Substitutions in a nanobody against ribonuclease P protein

The target was the ribonuclease P protein component of Carboxydothermus hydrogenoformans.

Target sequence: MNKCRFLSKNEEYRNIYQNGRSIASRYFVVYYLKNEDEKKLPSFGISVSKKIGKAVVRNRLRRRLKEALKRLCFEFLPGYDYVIIPRLSFKNDEFSVILEQLLYIIKLMKRSIDNA

Starting nanobody, numbered sequentially along the chain: EVQLVESGGRLVRTGGSLRLSCAASGFTFDDYVMGWFRQAPGKEREVVAAILFDGSFTTHASFVKGRFTISRDNAKNTVYLQMNSLKPEDTAVYYCAALYTGIIQSPKDYDYWGQGTQVTVSS

Here is the predicted structure of the unmutated complex.
């Protein structure tokens, strides 16, 4: 089982915010930035606003997102680093809804890259 | 019912500073990504900067290079663009826009647009 990496350093997040492109969906905003190795497995960061709820709510959401991203790792384009940001309107939706919305973002991202 | 009203555009000298404001009404401001775009005559409208719902996250076009700062005040339903070190190349009509879903850098995905404010930078 291959493992996608999760970002741990603030510098990694800042780089993606400053240099990446971004897509808004109903429940998430996703930043993405091409790295130098087009075959490297995706790397993910998760950033949850304090306005979404108390720490226990935010940590639960972070864990569910992490599980979803692990499941969808190979659906994301390799050679990119990502930051996933839940919108303020996001609530404790079912796991299947999280997966569906992430897949929608992947589709939009492929369109925005315009690799024709 | 939805309105985005830009203000603050004027003539300034090269190297000058200017602050644009955009007052929003008719929608749930906090739920929208807000963006500033610009359009020079004969050119395509292009993203200048965008800011997410709570203001924690921003993106800026590469040509901005730290000269412009986007901000928002959700209590006043207003988004701002602070423009410093202005160059003649920055001359354009600047538009405020609101996005619910789509590609943040893509003007065609934005739901609501203001009428624009003219910024002119003289040498």
């Amino acid at each position: 089982m291959n493992k996608c990496r999760f970002l741990s350093k603030n510098e990694e997040y800042r780089n993606i915010y400053q240099n990446g492109r971004s897509i808004a969906s109903r429940y998430f905003v996703v930043y993405y930035l091409k790295n130098e190795d087009e075959k490297k497995l995706p790397s993910f960061g998760i950033s949850v606003s304090k306005k979404i709820g108390k720490a226990v709510v935010r940590n639960r959401l972070r864990r569910r997102l992490k599980e979803a991203l692990k499941r969808l790792c190979f659906e994301f384009l390799p050679g990119y680093d990502y930051v996933i940001i839940p919108r303020l309107s996001f609530k404790n939706d079912e796991f299947s809804v999280i997966l569906e919305q992430l897949l929608y973002i992947i589709k939009l991202m492929k369109r925005s890259i315009d690799n024709a | 019912e939805v309105q985005l009203v830009e203000s603050g555009g004027r003539l300034v000298r090269t190297g000058g500073s200017l602050r644009l404001s955009c007052a929003a009404s008719g929608f749930t401001f906090d739920d929208y990504v807000m963006g500033w775009f610009r359009q020079a005559p004969g050119k395509e409208r292009e993203v200048v900067a965008a800011i997410l719902f709570d203001g924690s996250f921003t993106t800026h076009a590469s040509f901005v290079k730290g000269r412009f700062t986007i901000s928002r005040d959700n209590a006043k339903n207003t988004v701002y663009l602070q423009m410093n070190s202005l160059k003649p190349e920055d001359t354009a009509v600047y538009y405020c826009a609101a996005l619910y879903t789509g590609i943040i850098q893509s003007p065609k995905d934005y739901d609501y647009w203001g009428q624009g404010t003219q910024v002119t930078v003289s040498s």

All structures here were modeled, and the effects on binding are predictions that have not been checked by experiment.

The first variant, Y100F in the nanobody's CDR3, was computed to be neutral, leaving the starting design as the baseline. Tyr100 lay against target Arg87 and hydrogen-bonded to it through its own backbone, and Phe100 did the same. Phenylalanine is tyrosine without the hydroxyl, so that group apparently contributed little.

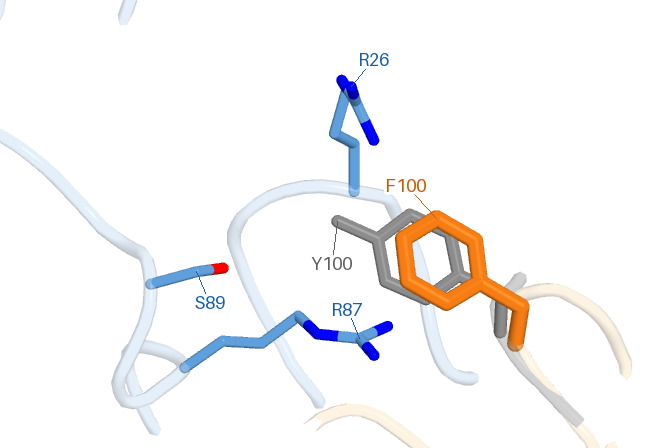
Y100F is shown with target Arg87 and its neighbors, with the old side chain in gray, the new one in orange and target residues in blue. Throughout, dashed lines are the polar contacts of just the one model drawn; the text follows the consensus of the predictions, so the two can differ.

F53W, in CDR2, made no appreciable difference to predicted binding and was not kept. Phe53 rested against target Val29, Arg87 and Leu88, and the larger tryptophan met the same residues. The aliphatic side chains and the long stem of the arginine seemed to accommodate either ring about equally well.

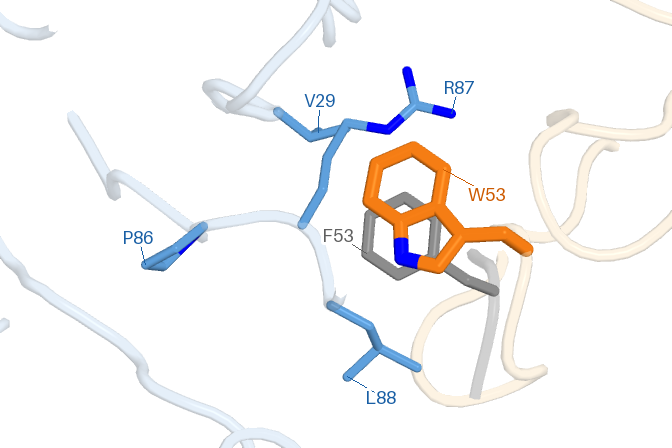
F53W is shown with target Val29, Pro86, Arg87 and Leu88.

Q105D, in CDR3, was computed to be favorable. Gln105 had leaned on target Arg21 and hydrogen-bonded to both the backbone and the side chain of target Ser22, in a strand. Aspartate gave up those contacts and formed a salt bridge with Arg21. Pairing a carboxylate with the positively charged arginine was probably worth more than the hydrogen bonds of the neutral amide. This variant became the baseline.

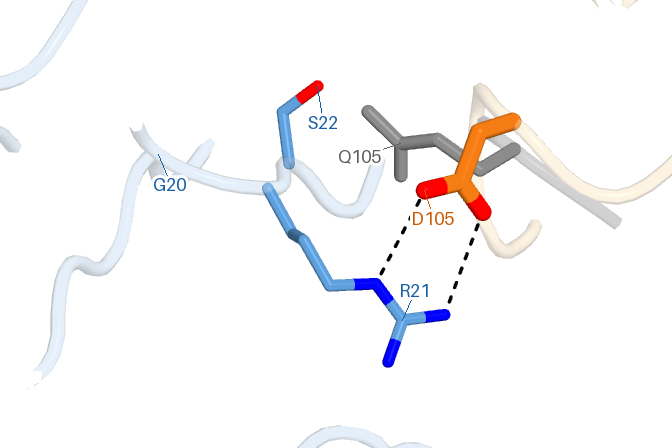
Q105D is shown beside target Gly20, Arg21 and Ser22.

The computed effect of D54H, in CDR2, was neutral. In the baseline, Asp54 hydrogen-bonded to target Ser49 and lay against Lys51, whereas histidine contacted target Leu88 instead. Nanobody Tyr100 also stopped resting on target Arg87. The exchange may have roughly balanced out, or these contacts may have mattered little. Asp54 was retained.

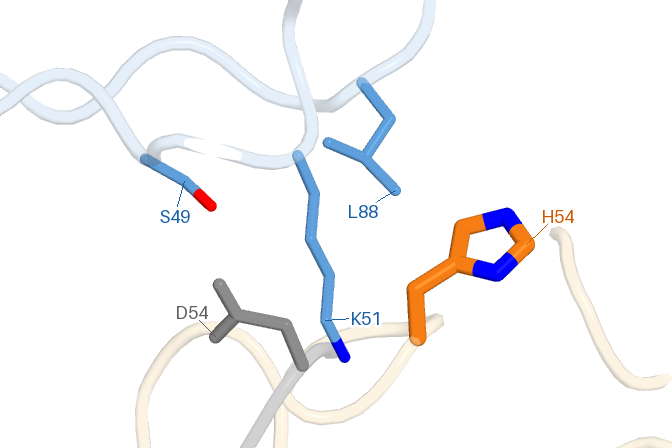
D54H is shown with target Ser49, Lys51 and Leu88.

The CDR3 pair I103V/D105T was computed to be unfavorable and was dropped. Ile103 had reached both Ile23 in a target strand and Ser112 in a target helix, while valine, shorter by a carbon, reached only Ile23. The uncharged Thr105 lost the salt bridge to target Arg21 and found no lasting partner. Either loss could have explained the result, and changing both residues at once left their shares unknown.

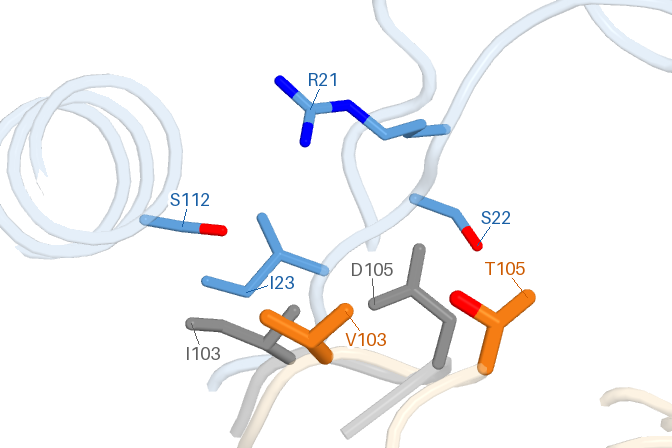
I103V/D105T is shown with target Arg21, Ser22, Ile23 and Ser112.

For G102L, in CDR3, the computed effect was strongly unfavorable. Gly102 had formed a main-chain hydrogen bond with the backbone of target Ala24, but with leucine the nanobody could not be placed reliably on the target, so no new contacts could be read. Glycine has no side chain and adopts backbone angles that other residues resist, and either property may have helped the loop lie along the target strand. The baseline was unchanged.

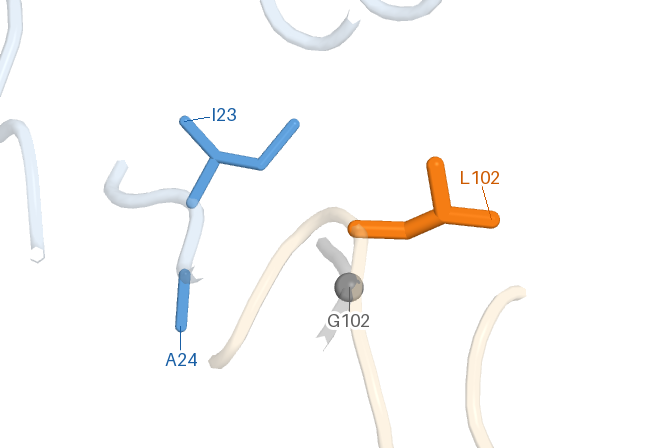
G102L is shown next to target Ile23 and Ala24.

T101L/G102L was computed to be highly unfavorable and was discarded. In the baseline, nanobody Thr101 sat against target Ser25, next to the backbone bond between Gly102 and target Ala24. The variant again had no dependable modeled position on the target. Since G102L alone had been enough to cause this, the result said little about T101L beyond its failure to compensate.

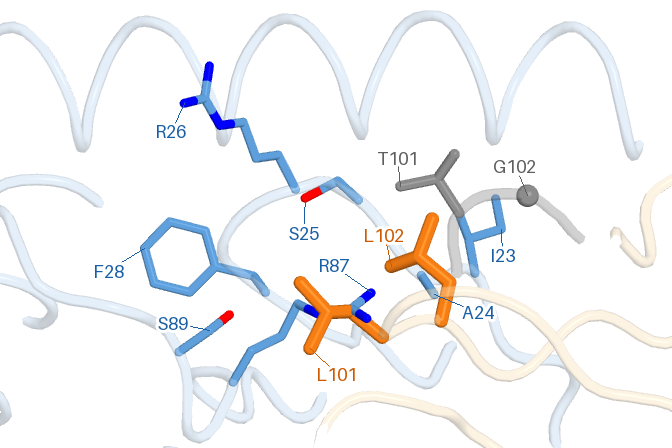
T101L/G102L is shown laid onto the earlier design's pose, with target residues including Ile23, Ala24, Ser25 and Arg87.

F53L/T59S, in CDR2, came out neutral in the predictions and was not adopted. Leu53 kept the contact with target Arg87 but lost those that phenylalanine had made with Val29 and Leu88. Ser59 only grazed target Tyr31, against which threonine had rested. Elsewhere, nanobody Tyr100 lost its packing against target Arg87, and nanobody Asp109 gained a salt bridge to target Arg111. That new charge pair might have offset the thinner packing, so the result did not establish that either substitution was harmless alone.

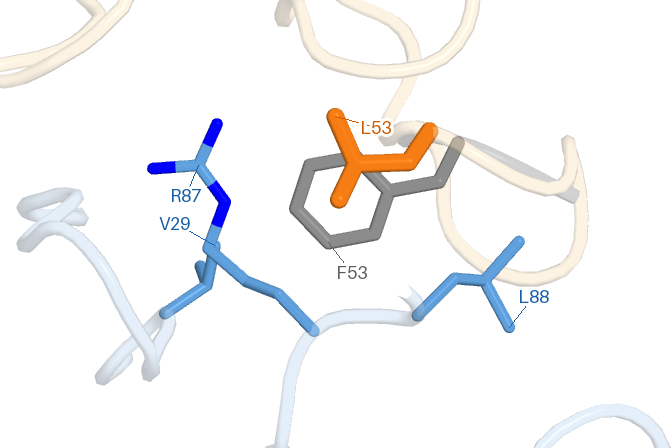
F53L is shown with target Val29, Arg87 and Leu88.

Together, the CDR2 substitutions F53W/G55P were computed to be favorable. Trp53 kept target Arg87 and Leu88 as partners and exchanged Val29 for Ser49. Position 55 had no persistent contact with the target as either glycine or proline. Nearby, packing was lost between nanobody Asp54 and target Lys51, and between nanobody Phe57 and target Ser47.

These contacts did not readily explain the gain. F53W alone had been neutral in the starting design, which hinted at a role for the proline or for the combination. Proline restricts the backbone and might have steadied the loop, but G55P was never tried alone. Both substitutions joined Q105D in the baseline.

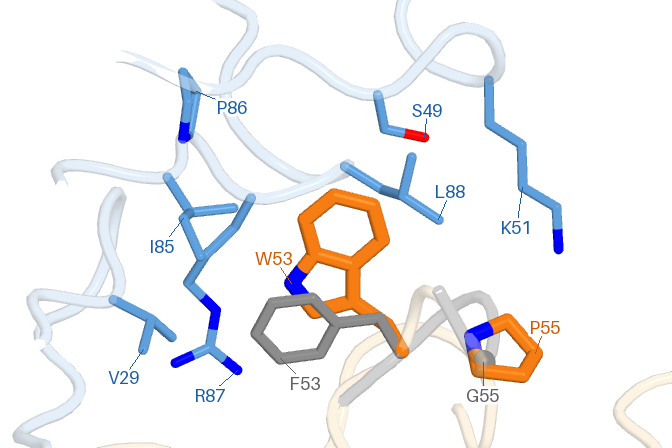
F53W/G55P is shown with target residues including Val29, Ser49, Arg87 and Leu88.

F57N, also in CDR2, had an unfavorable computed effect. Phe57 had nestled against target Tyr17 and Ile85, whereas asparagine merely brushed these residues and Tyr31. A small polar amide was probably a poor replacement for a broad ring on this aromatic and aliphatic surface. Phe57 stayed.

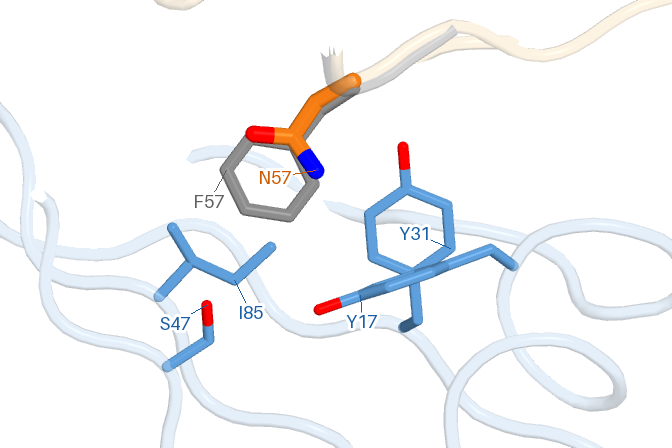
F57N is shown with target Tyr17, Tyr31, Ser47 and Ile85.

With L99V, in CDR3, predicted binding was essentially unchanged, and the baseline stood. Leu99 had made only glancing contact with target Ala24, and the shorter valine made no consistent contact at all. There was apparently little at the interface for this position to lose.

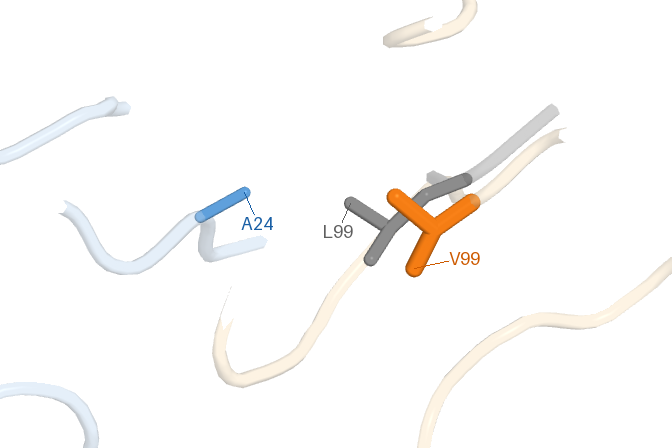
L99V is shown near target Ala24.

T59I/G102L, spanning CDR2 and CDR3, was computed to be strongly unfavorable and was set aside. Ile59 lay against target Tyr31, as threonine had. In this model Leu102 preserved the backbone hydrogen bond with target Ala24 and also reached target Leu108. Nanobody Asp54 and Phe57 gained packing against target Ser49 and Ser47, respectively, while nanobody Tyr100 and Ile104 lost theirs against target Arg87 and Ile23.

The losses on either side of position 102 suggested that making room for leucine disturbed CDR3. The effect of T59I was not isolated, but the outcome matched those of the earlier G102L variants. A new contact at a substituted residue was therefore no guarantee of better predicted binding.

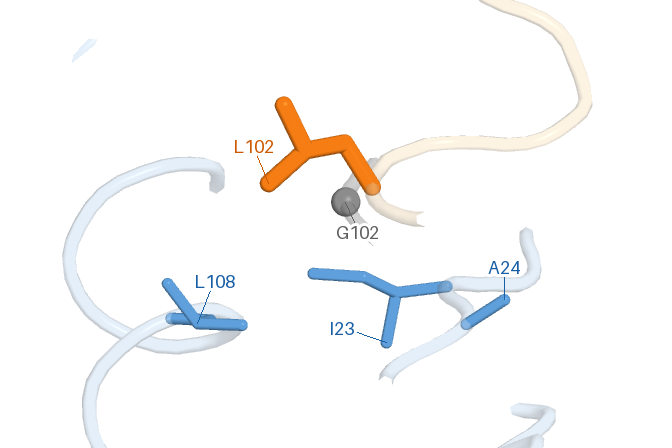
G102L is shown with target Ile23, Ala24 and Leu108.

Applied to the baseline that now carried Trp53 and Pro55, I103V/D105T was computed to be highly unfavorable and was not kept. Val103 again held on to target Ile23 but lost Ser112, and Thr105 only skimmed target Arg21 where aspartate had formed a salt bridge. Nanobody Thr59 also came away from target Tyr31. The repeat supported the value of isoleucine's reach, aspartate's charge or both, although the contacts did not clearly account for the larger penalty.

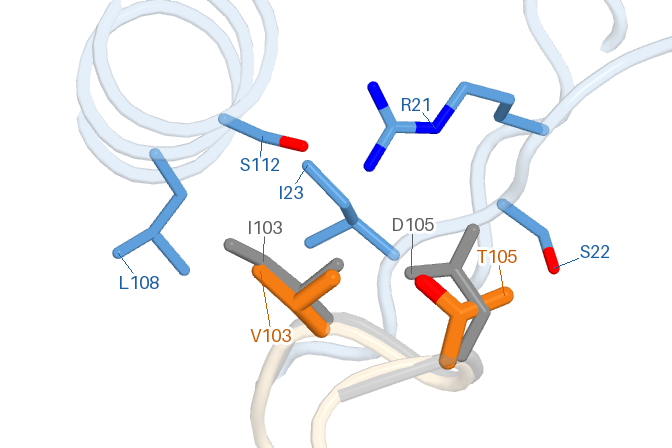
I103V/D105T is shown with target Arg21, Ser22, Ile23, Leu108 and Ser112.

The CDR2 pair W53Y/P55W was computed to be neutral. Tyr53 kept tryptophan's contacts with target Ser49, Arg87 and Leu88, adding a hydrogen bond from its own backbone to target Lys51 and another to the backbone of target Pro86. Trp55, like proline, did not settle against the target. Nanobody Phe57 regained target Ser47, while nanobody Tyr100 lost its packing against target Arg87.

New hydrogen bonds often replace bonds to water, which may be why these brought no net gain. The result also showed that Pro55 was not indispensable, at least alongside Tyr53. The baseline kept Trp53 and Pro55.

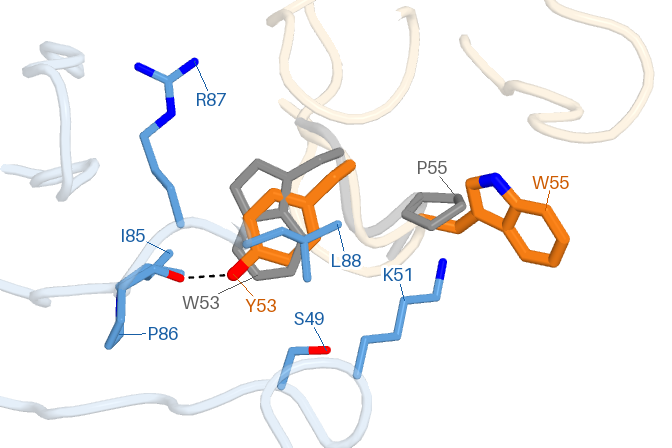
W53Y/P55W is shown with target residues including Ser49, Lys51, Pro86, Arg87 and Leu88.

The computed effect of T58A, in CDR2, was favorable. Thr58 had only lightly touched target Tyr17 and Tyr31, and alanine was just as marginal against Tyr17 and Gln18. The clearer changes involved other nanobody residues: Leu52 gained contact with target Tyr31, Thr59 traded its packing against that tyrosine for a hydrogen bond to the backbone of target Tyr17, and Ile104 lost contact with target Ile23. The benefit was plausibly indirect, with the removal of a branched side chain letting CDR2 settle differently. T58A was carried into the baseline.

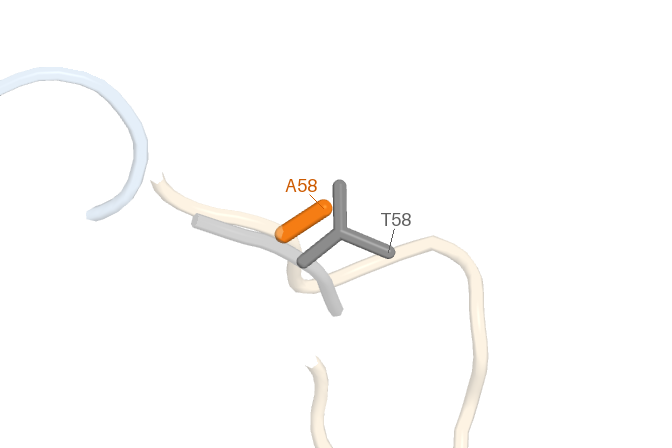
T58A is shown with no target residue close enough to be drawn.

W53L was computed to be unfavorable. In this baseline Trp53 covered target Val29, Arg87 and Leu88, of which leucine retained only Leu88. Nanobody Leu52 lost its contact with target Tyr31, and the hydrogen bonds from nanobody Thr59 and Lys65 to target Tyr17 and Asn19, respectively, disappeared. Nanobody Asp54 gained a hydrogen bond to target Ser49, and nanobody Tyr100 both bonded to and leaned on target Arg26, but these gains evidently did not compensate.

A broad ring seemed to cover this patch better than leucine did. Leu53 had also lost contacts in the neutral F53L/T59S variant, where a different background and an added salt bridge may have hidden the cost. Trp53 was retained.

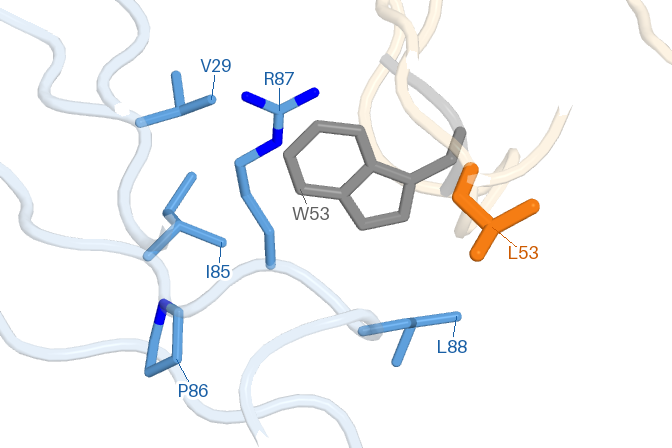
W53L is shown with target Val29, Ile85, Pro86, Arg87 and Leu88.

The best design overall carried F53W/G55P/T58A/Q105D. Its binding was computed to be far more favorable than that of the starting nanobody, and its interface was modeled with confidence.

Final sequence: EVQLVESGGRLVRTGGSLRLSCAASGFTFDDYVMGWFRQAPGKEREVVAAILWDPSFATHASFVKGRFTISRDNAKNTVYLQMNSLKPEDTAVYYCAALYTGIIDSPKDYDYWGQGTQVTVSS

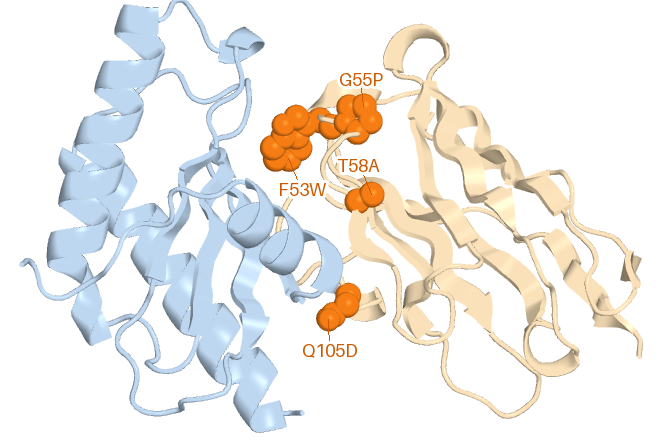
The whole final complex is shown with the target in pale blue, the nanobody in pale orange and the side chains that differ from the start as orange spheres.

Against this target, the predictions favored a CDR3 lying closely along the strand from target Arg21 to Ala24, with nanobody Gly102 and Ile104 bonded backbone to backbone with target Ala24 and Ser22. Glycine was the residue to keep at 102, since every variant with leucine there fared much worse. Position 105 did best with a negative charge facing target Arg21, and shortening Ile103 while removing that charge was a combination to avoid. Nanobody Asp31 and Tyr100 held target Arg87 through their backbones, and either tyrosine or phenylalanine served at 100.

In CDR2, the predictions favored an aromatic ring at 53 against target Val29, Arg87 and Leu88, and another at 57 against target Tyr17 and Ile85, with the nonpolar Leu52 on target Val29 and Tyr31. Leucine at 53 was a risk, and a small polar residue at 57 was best avoided. Positions with little direct contact also deserved attention: the models preferred the small alanine at 58 and, in combination with Trp53, proline over glycine at 55, possibly because they helped position the residues that carried the interface.